The target was an acyl carrier protein from Actinomycetes.

Target sequence: MPENTDTLTIEQIRDWFTERVAFYLERPQSEVDPDAKLVEIGLDSVYALTICGDIEDHFGFDVEPTVTWDHPTVNAMARYLHTEITAGR

Starting binder sequence: SREEILRLVAESSEAVEAYIEAKGLEFFRGLMRELFSMVAEAVRENPRGTRERVERAYEYALRYVKRHN

This is the structural model for those sequences.
């Protein structure tokens, strides 16, 4: 893996986000379908805001509160975050 | 304490909701109503994870609103 932790891969971001979703849903990470819409697997609006805070705290950049609706699956979110992280250079 | 947390959330949430409505951030108004409901439920049930979740969500919402002042 690269030594530069500021250059995260989509897979690393996906794994992190999957863990957060699994934590709030109290389910194993393996049960989080990365292509299922988050609201359909039980992530409510309050958890969505909490996740926004987690993203800002973990990655150090600001996100809009609509991000989970704009990127409504684990895969979509991982791609969006990866784009933002690499573009913030 | 629980009483202090509930009072702080109720006072802060009402103020933030009024601010969001005035600034046209309709999306947050719905979420603030949900936050109030979650707090009330958490007090009755005392589920530790739910309370902590609500507090973190509220902190994000306040941070976002302050950034857009």
């Amino acid at each position: 893996m690269p030594e530069n932790t500021d250059t995260l891969t989509i897979e690393q971001i996906r794994d992190w986000f999957t863990e957060r979703v699994a934590f709030y849903l109290e389910r194993p990470q393996s049960e989080v379908d990365p292509d299922a819409k988050l609201v359909e697997i039980g992530l409510d609006s309050v958890y969505a805001l909490t996740i926004c805070g987690d993203i800002e705290d973990h990655f150090g950049f600001d996100v809009e509160p609509t991000v989970t609706w704009d990127h409504p699956t684990v895969n979509a979110m991982a791609r969006y975050l990866h784009t933002e992280i690499t573009a913030g250079r | 304490s629980r009483e202090e947390i509930l009072r702080l959330v109720a006072e802060s949430s009402e103020a933030v909701e009024a601010y969001i409505e005035a600034k046209g951030l309709e999306f947050f108004r719905g979420l603030m109503r949900e936050l109030f409901s979650m707090v009330a439920e958490a007090v009755r049930e005392n589920p530790r994870g739910t309370r902590e979740r609500v507090e973190r969500a509220y902190e994000y919402a306040l941070r976002y609103v302050k950034r857009h002042n």

All structures and effects on binding described here were computational predictions, not measurements.

## Mutant 1

E34F/R63T was predicted to make the binder bind worse than the starting design, which served as the first reference. The mutations removed charges from binder helices 2 and 3. Neither design could be placed reliably on the target, so no contact explained the decline.

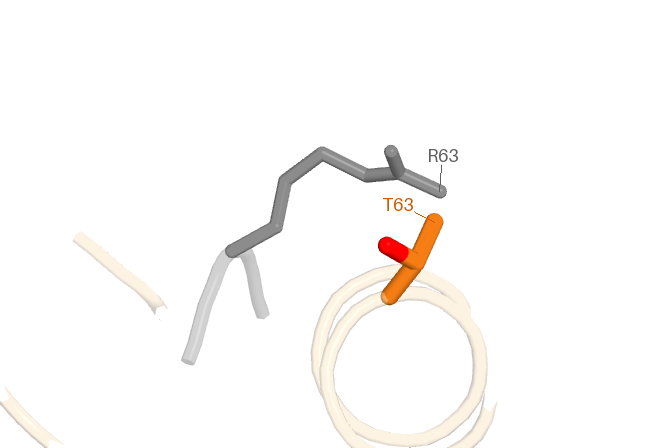
R63T, with the reference overlaid on the mutant's pose (old side chain gray, new orange); target residues, blue in close-ups, are too distant to appear here. In every panel, a dashed line is a polar contact in that particular model; a bond that most other predictions lack is treated as absent in the text.

## Mutant 2

With F28L/R53H/R56K, the binder was expected to grip the target about as well as the reference, which was retained. Binder position 28 stayed hydrophobic and position 56 stayed positive, while position 53 became largely neutral. The binding mode remained uncertain.

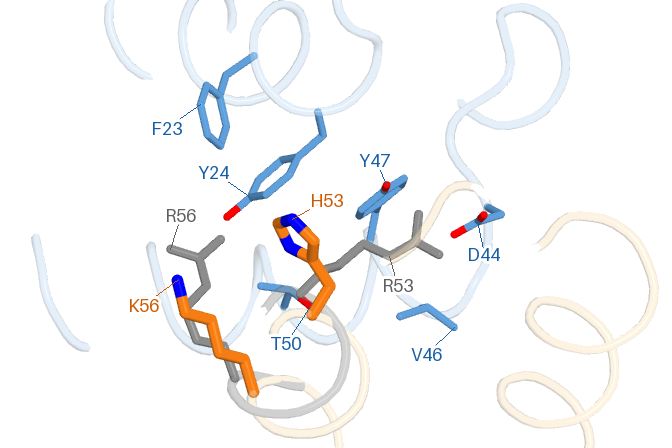
R53H and R56K with target Phe23, Tyr24, Asp44, Val46, Tyr47 and Thr50.

## Mutant 3

Relative to the reference, F27M/A57I/Y60H was predicted to bind worse. It replaced a ring in binder helix 2 with a flexible chain and put a branched side chain and a smaller ring in helix 3. Without a dependable pose, the cause could not be identified.

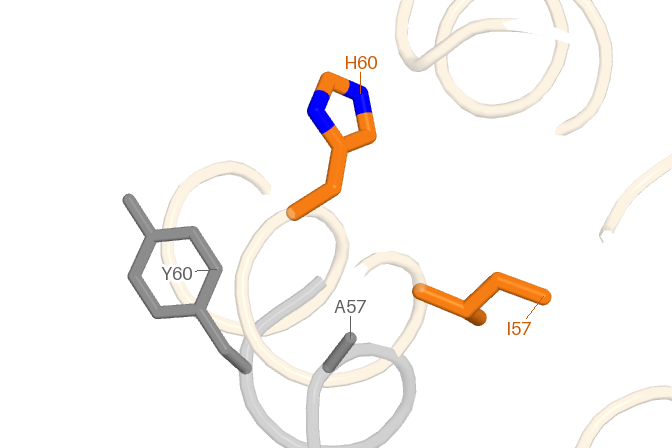
Y60H and A57I, with the reference overlaid on the mutant's pose and no target residue in range.

## Mutant 4

R53Y/Y60I/R67K was assessed, and the modelled binder underperformed the reference. Along binder helix 3, it introduced a tyrosine at one site, removed one at another and shortened a basic side chain. Its placement was too uncertain to interpret.

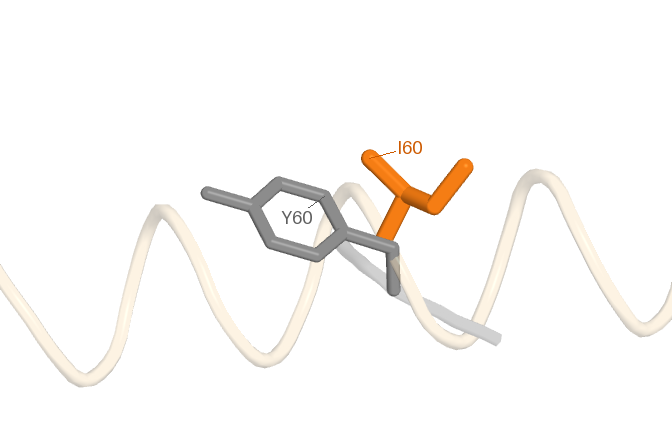
Y60I, with the reference superposed on the mutant's pose and no target residue nearby.

## Mutant 5

Taken as a pair, A57T/R67D appeared to disfavor binding in the prediction. Binder helix 3 gained a hydroxyl and underwent a charge reversal, but there were no reliable contacts to connect either change to the result.

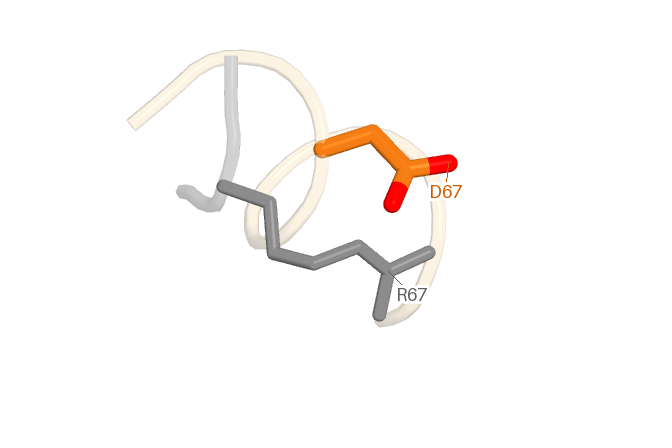
R67D, with the reference overlaid on the mutant's pose and no target residue close enough to draw.

## Mutant 6

R53V/A57L/Y64E lowered the computed binding. It made binder positions 53 and 57 more hydrophobic and replaced the ring at position 64 with an acid. The binder still lacked a settled orientation, leaving the loss unexplained.

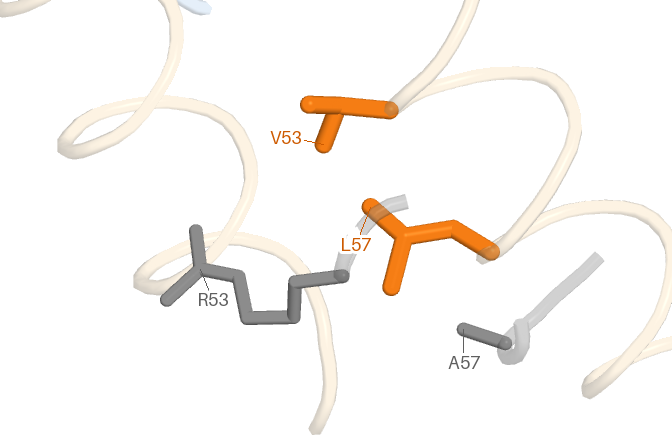
R53V and A57L, with the reference superposed on the mutant's pose and no target residue in range.

## Mutant 7

With R63P, the binder was predicted to hold the target less well. Proline lacks the backbone amide hydrogen used in helical hydrogen bonds and may have disturbed binder helix 3, although no trustworthy complex was available to support this.

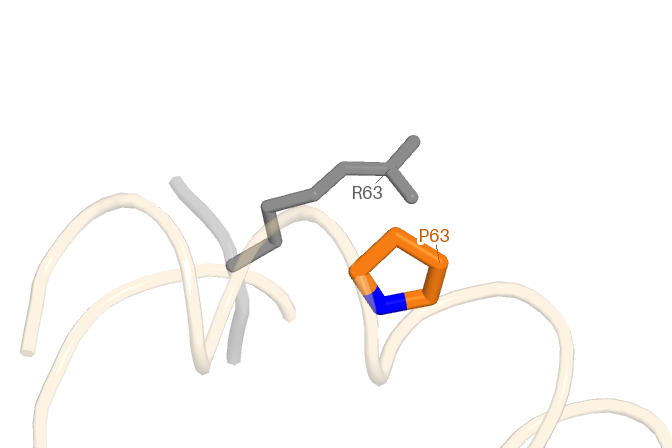
R63P, with the reference overlaid on the mutant's pose and no target residue nearby.

## Mutant 8

Compared with the reference, Y60R was expected to bind more weakly. A flexible, positive side chain replaced an aromatic one in binder helix 3, and the pose again remained too doubtful to explain the effect. The starting design was still the reference.

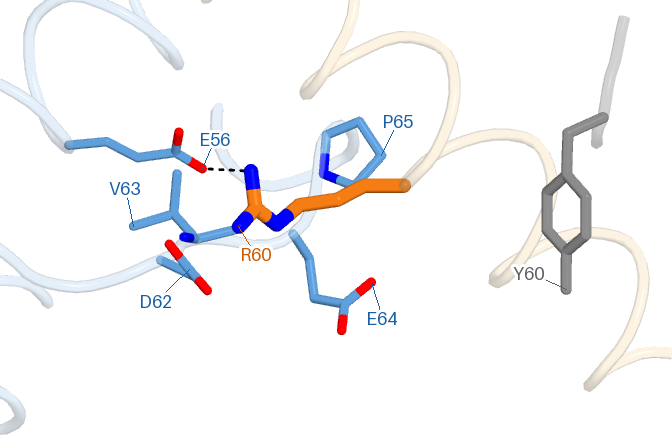
Y60R, with the reference overlaid on the mutant's pose, beside target Glu56, Asp62, Val63, Glu64 and Pro65.

## Mutant 9

When G49I was assessed, the modelled binder outperformed the reference. Whereas the glycine version had no well-defined placement, Ile49 in the binder loop between helices 2 and 3 rested against target Asp44 and Val46. The branched hydrocarbon probably helped by covering that valine, and may also have restrained a flexible loop. G49I was carried forward.

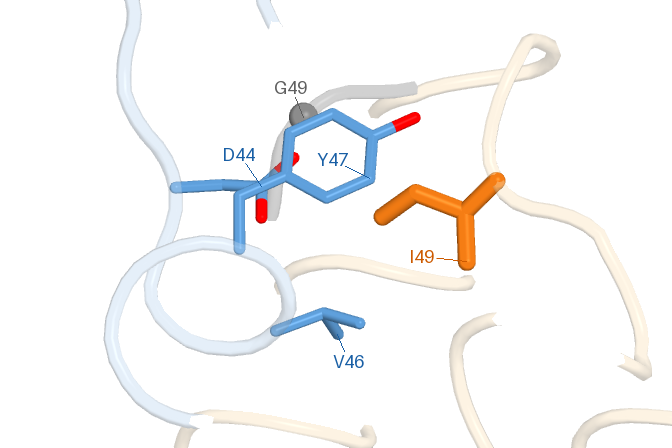
G49I, with the reference overlaid on the mutant's pose, beside target Asp44, Val46 and Tyr47.

## Mutant 10

Taken on its own, A61L strongly favored predicted binding. Ala61 in binder helix 3 had made no consistent contact, whereas Leu61 reached target Leu49. Binder Tyr60 also gained packing against target Gly53, while binder Leu35 left target Leu49 and binder Met38 lost its backbone hydrogen bond to target Ser45. A better hydrophobic fit between the leucines plausibly outweighed those losses. This mutant became the reference.

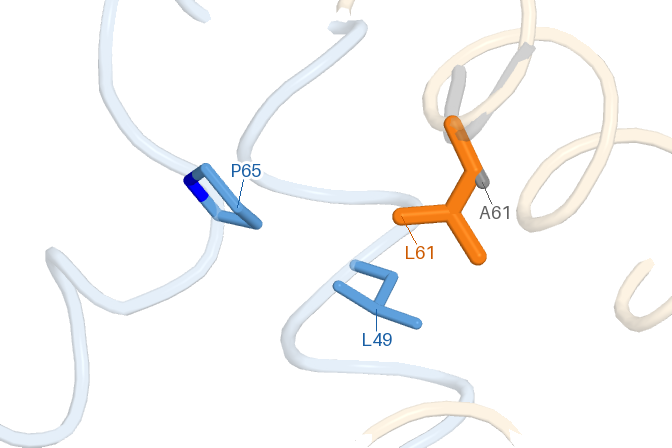
A61L with target Leu49 and Pro65.

## Mutant 11

R56K/Y60F made no appreciable difference to predicted binding and was not kept. Like the arginine, binder Lys56 lay against target Thr50 and formed a salt bridge with target Asp54, suggesting that either positive side chain served.

Binder Phe60 preserved the tyrosine's packing against target Cys52, Gly53, Glu56 and Pro65, but not Leu49. Lacking the hydroxyl, it packed against target Val63 instead of hydrogen bonding to its backbone. Binder Arg67 gained a hydrogen bond to that backbone, which may have compensated.

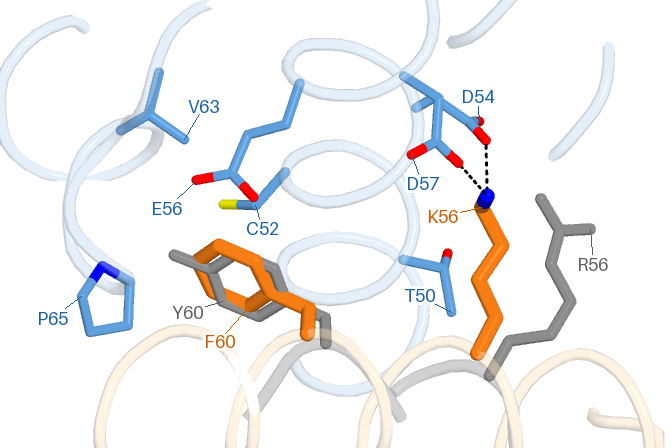
Y60F and R56K with target Thr50, Cys52, Asp54, Glu56, Asp57, Val63 and Pro65.

## Mutant 12

With R53H/A57V, the binder was predicted to grip the target better. Binder Arg53 had leaned on target Tyr24 and Tyr47, whereas His53 met target Val46. Binder Val57 kept the alanine's contact with target Leu49 and also reached Val46.

Elsewhere, binder Met38 regained its backbone hydrogen bond to target Ser45, and binder Asn46 gained a hydrogen bond to target Tyr47. Binder Ile49 and Tyr60 lost contact with target Asp44 and Leu49, respectively. Fuller burial of target Val46 was a likely source of the gain, but neither mutation was tested alone. Both entered the reference.

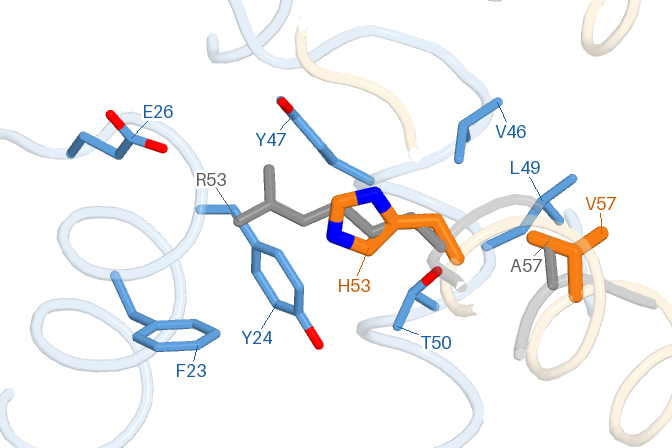
R53H and A57V with target Phe23, Tyr24, Glu26, Val46, Tyr47, Leu49 and Thr50.

## Mutant 13

Relative to the reference, V39L was predicted to bind far worse and was discarded. Both valine and leucine at this site in binder helix 2 packed against target Val46, so the contacts did not explain the drop. The longer leucine may have fitted poorly where other binder side chains already converged.

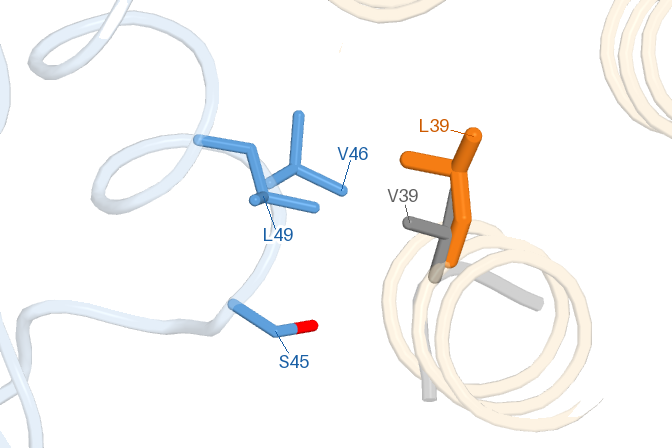
V39L with target Ser45, Val46 and Leu49.

## Mutant 14

H53S/R67G was evaluated, and the modelled binder fell short of the reference. Binder Ser53 only grazed target Val46, Tyr47 and Thr50, where histidine had packed against Val46. Binder Gly67 gave up the arginine's salt bridges with target Glu56 and Asp62 and its packing against the latter. The hydrogen bond between binder Asn46 and target Tyr47 also disappeared. Reduced packing, lost charge pairing or glycine's low helix propensity could each have contributed, and neither mutation was kept.

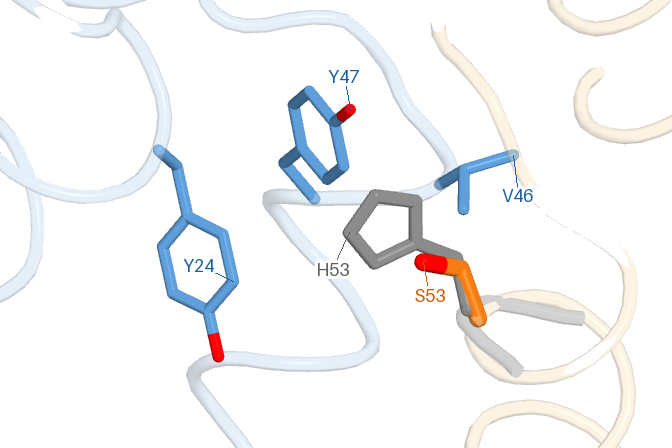
H53S with target Tyr24, Val46 and Tyr47.

## Mutant 15

Taken together, N46I/Y60K strongly disfavored predicted binding. In the binder loop, Asn46 had hydrogen bonded to target Asp44 and Tyr47, whereas Ile46 merely packed against Asp44. Binder Lys60 retained much of the tyrosine's packing and the hydrogen bond to the target Val63 backbone, and added a salt bridge with target Glu56, but no longer covered target Gly53.

Binder Ala42 and His53 also lost their packing against target Asp44 and Val46, respectively, and binder Arg63 lost its salt bridge with target Asp57. The new charge pair apparently could not offset these losses, though the mutations' separate effects were unknown. The reference was unchanged.

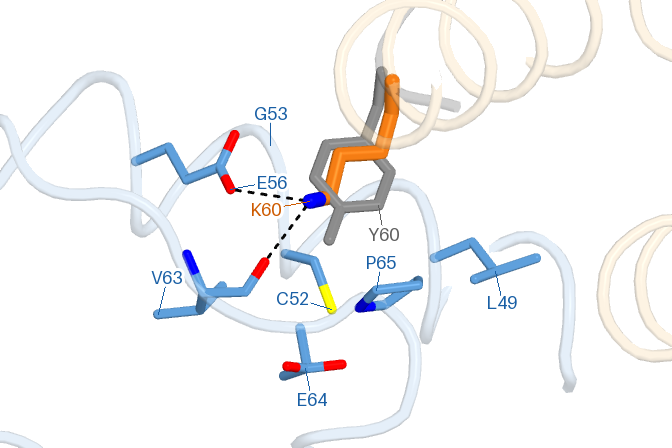
Y60K with target Leu49, Cys52, Gly53, Glu56, Val63, Glu64 and Pro65.

## Mutant 16

Y60F left computed binding about the same and was not adopted. Binder Phe60 again covered target Cys52, Gly53, Glu56 and Pro65, exchanging the hydrogen bond to target Val63 for packing, while binder Leu61 gained contact with target Pro65. This isolated mutation suggested that the hydroxyl was dispensable here. Either flat ring would suit the surface left open by target Gly53, which has no side chain.

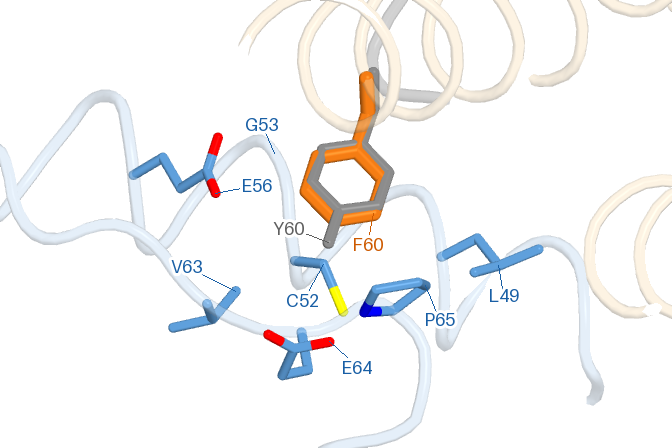
Y60F with target Leu49, Cys52, Gly53, Glu56, Val63, Glu64 and Pro65.

## Mutant 17

With I49F/V57Y/Y64L, the binder was expected to grip the target far less well. In the reference, binder Ile49 had touched target Val46, binder Val57 had spanned target Val46 and Leu49, and binder Tyr64 had lain against target Glu64 and Pro65, hydrogen bonding to the former. The mutant could no longer be positioned reliably and was dropped. The new rings may have crowded target Val46, or the loss of binder Tyr64 may have loosened the other end of the interface.

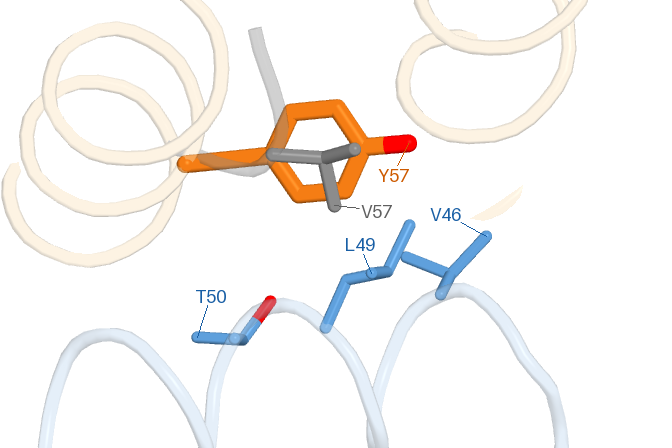
V57Y with target Val46, Leu49 and Thr50.

## Mutant 18

On assessment of E17D/A22E/H68Q, the binder was predicted to outperform the reference. Positions 17 and 22 in binder helix 1 made no persistent target contact before or after. Binder His68 had only brushed target Glu64, and Gln68 had no stable partner on the target. Direct contacts therefore did not account for the gain, although an indirect effect on the binder's helices was possible. All three mutations were carried forward.

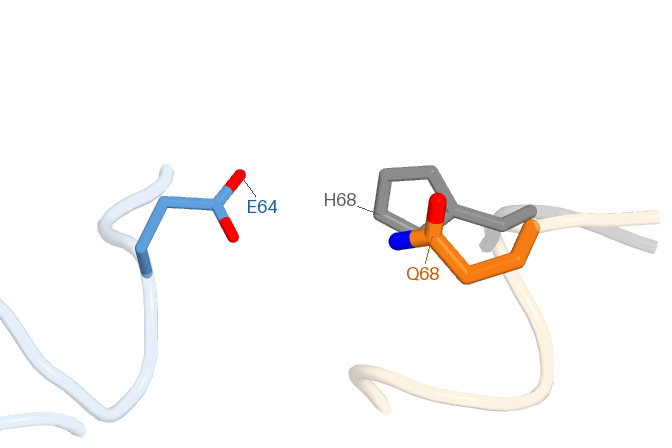
H68Q with target Glu64.

## Mutant 19

Against the updated reference, R29I/H53L/Y60F was predicted to bind far worse and was not kept. Binder Arg29 had made no regular target contact, binder His53 had packed against target Tyr24, Val46 and Tyr47, and binder Tyr60 had covered the patch around target Gly53. The mutant had no dependable pose. Because Y60F alone had been neutral in the previous reference, R29I, H53L or the combination was the likelier cause.

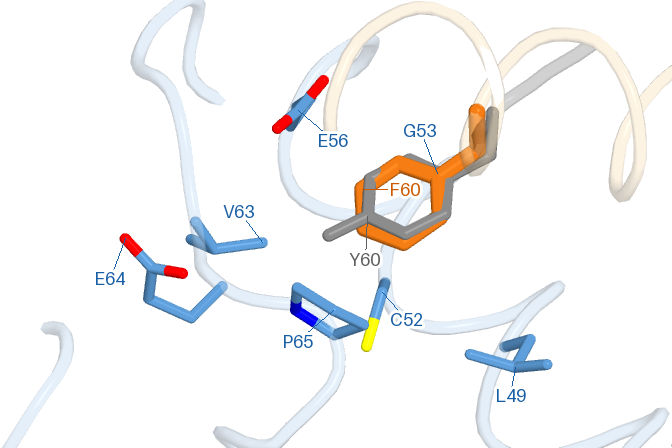
Y60F with target Leu49, Cys52, Gly53, Glu56, Val63, Glu64 and Pro65.

## Final design and target preferences

The best design overall was mutant 18, which carried E17D/A22E/G49I/R53H/A57V/A61L/H68Q relative to the start. It was predicted to bind far better than the starting design, and its interface was modelled with confidence.

Final binder sequence: SREEILRLVAESSEAVDAYIEEKGLEFFRGLMRELFSMVAEAVRENPRITREHVERVYEYLLRYVKRQN

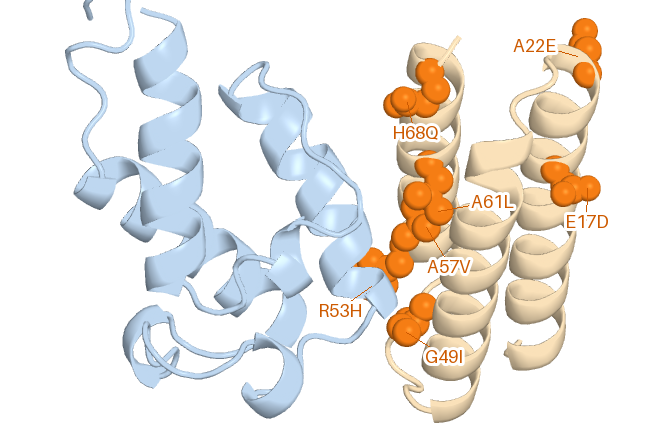
The whole final complex, with the target pale blue, the binder pale orange and side chains that differ from the start shown as orange spheres.

The predictions favored closely fitted hydrophobic cover for target Val46 and Leu49, supplied by binder Val39, Ile49, Val57 and Leu61, with His53 adjoining target Tyr24, Val46 and Tyr47. Binder Ile49 and Leu61 had the clearest support, since each improved predicted binding as a single mutation. Binder Leu35, Met38 and Ala42 extended the packing to target Pro65, Ser45, Trp69 and Asp44.

Beside this core, the favored design placed an aromatic ring at binder position 60 over target Cys52, Gly53 and Pro65, where tyrosine and phenylalanine performed alike, and binder Tyr64 against target Glu64 and Pro65. Binder Asn46 supplied hydrogen bonds to target Asp44 and Tyr47. Positive binder side chains matched the target's acidic rim: Arg48 paired with target Glu26, Arg56 with target Asp54, Arg63 with target Glu56 and Asp57, and Arg67 with target Glu56 and Asp62.

The predictions argued most directly against enlarging binder Val39 to leucine. With less certainty, because the mutations came in groups, they also disfavored binders with aromatic residues at 49 and 57, serine or leucine at 53, isoleucine at 46, lysine at 60, leucine at 64 or glycine at 67.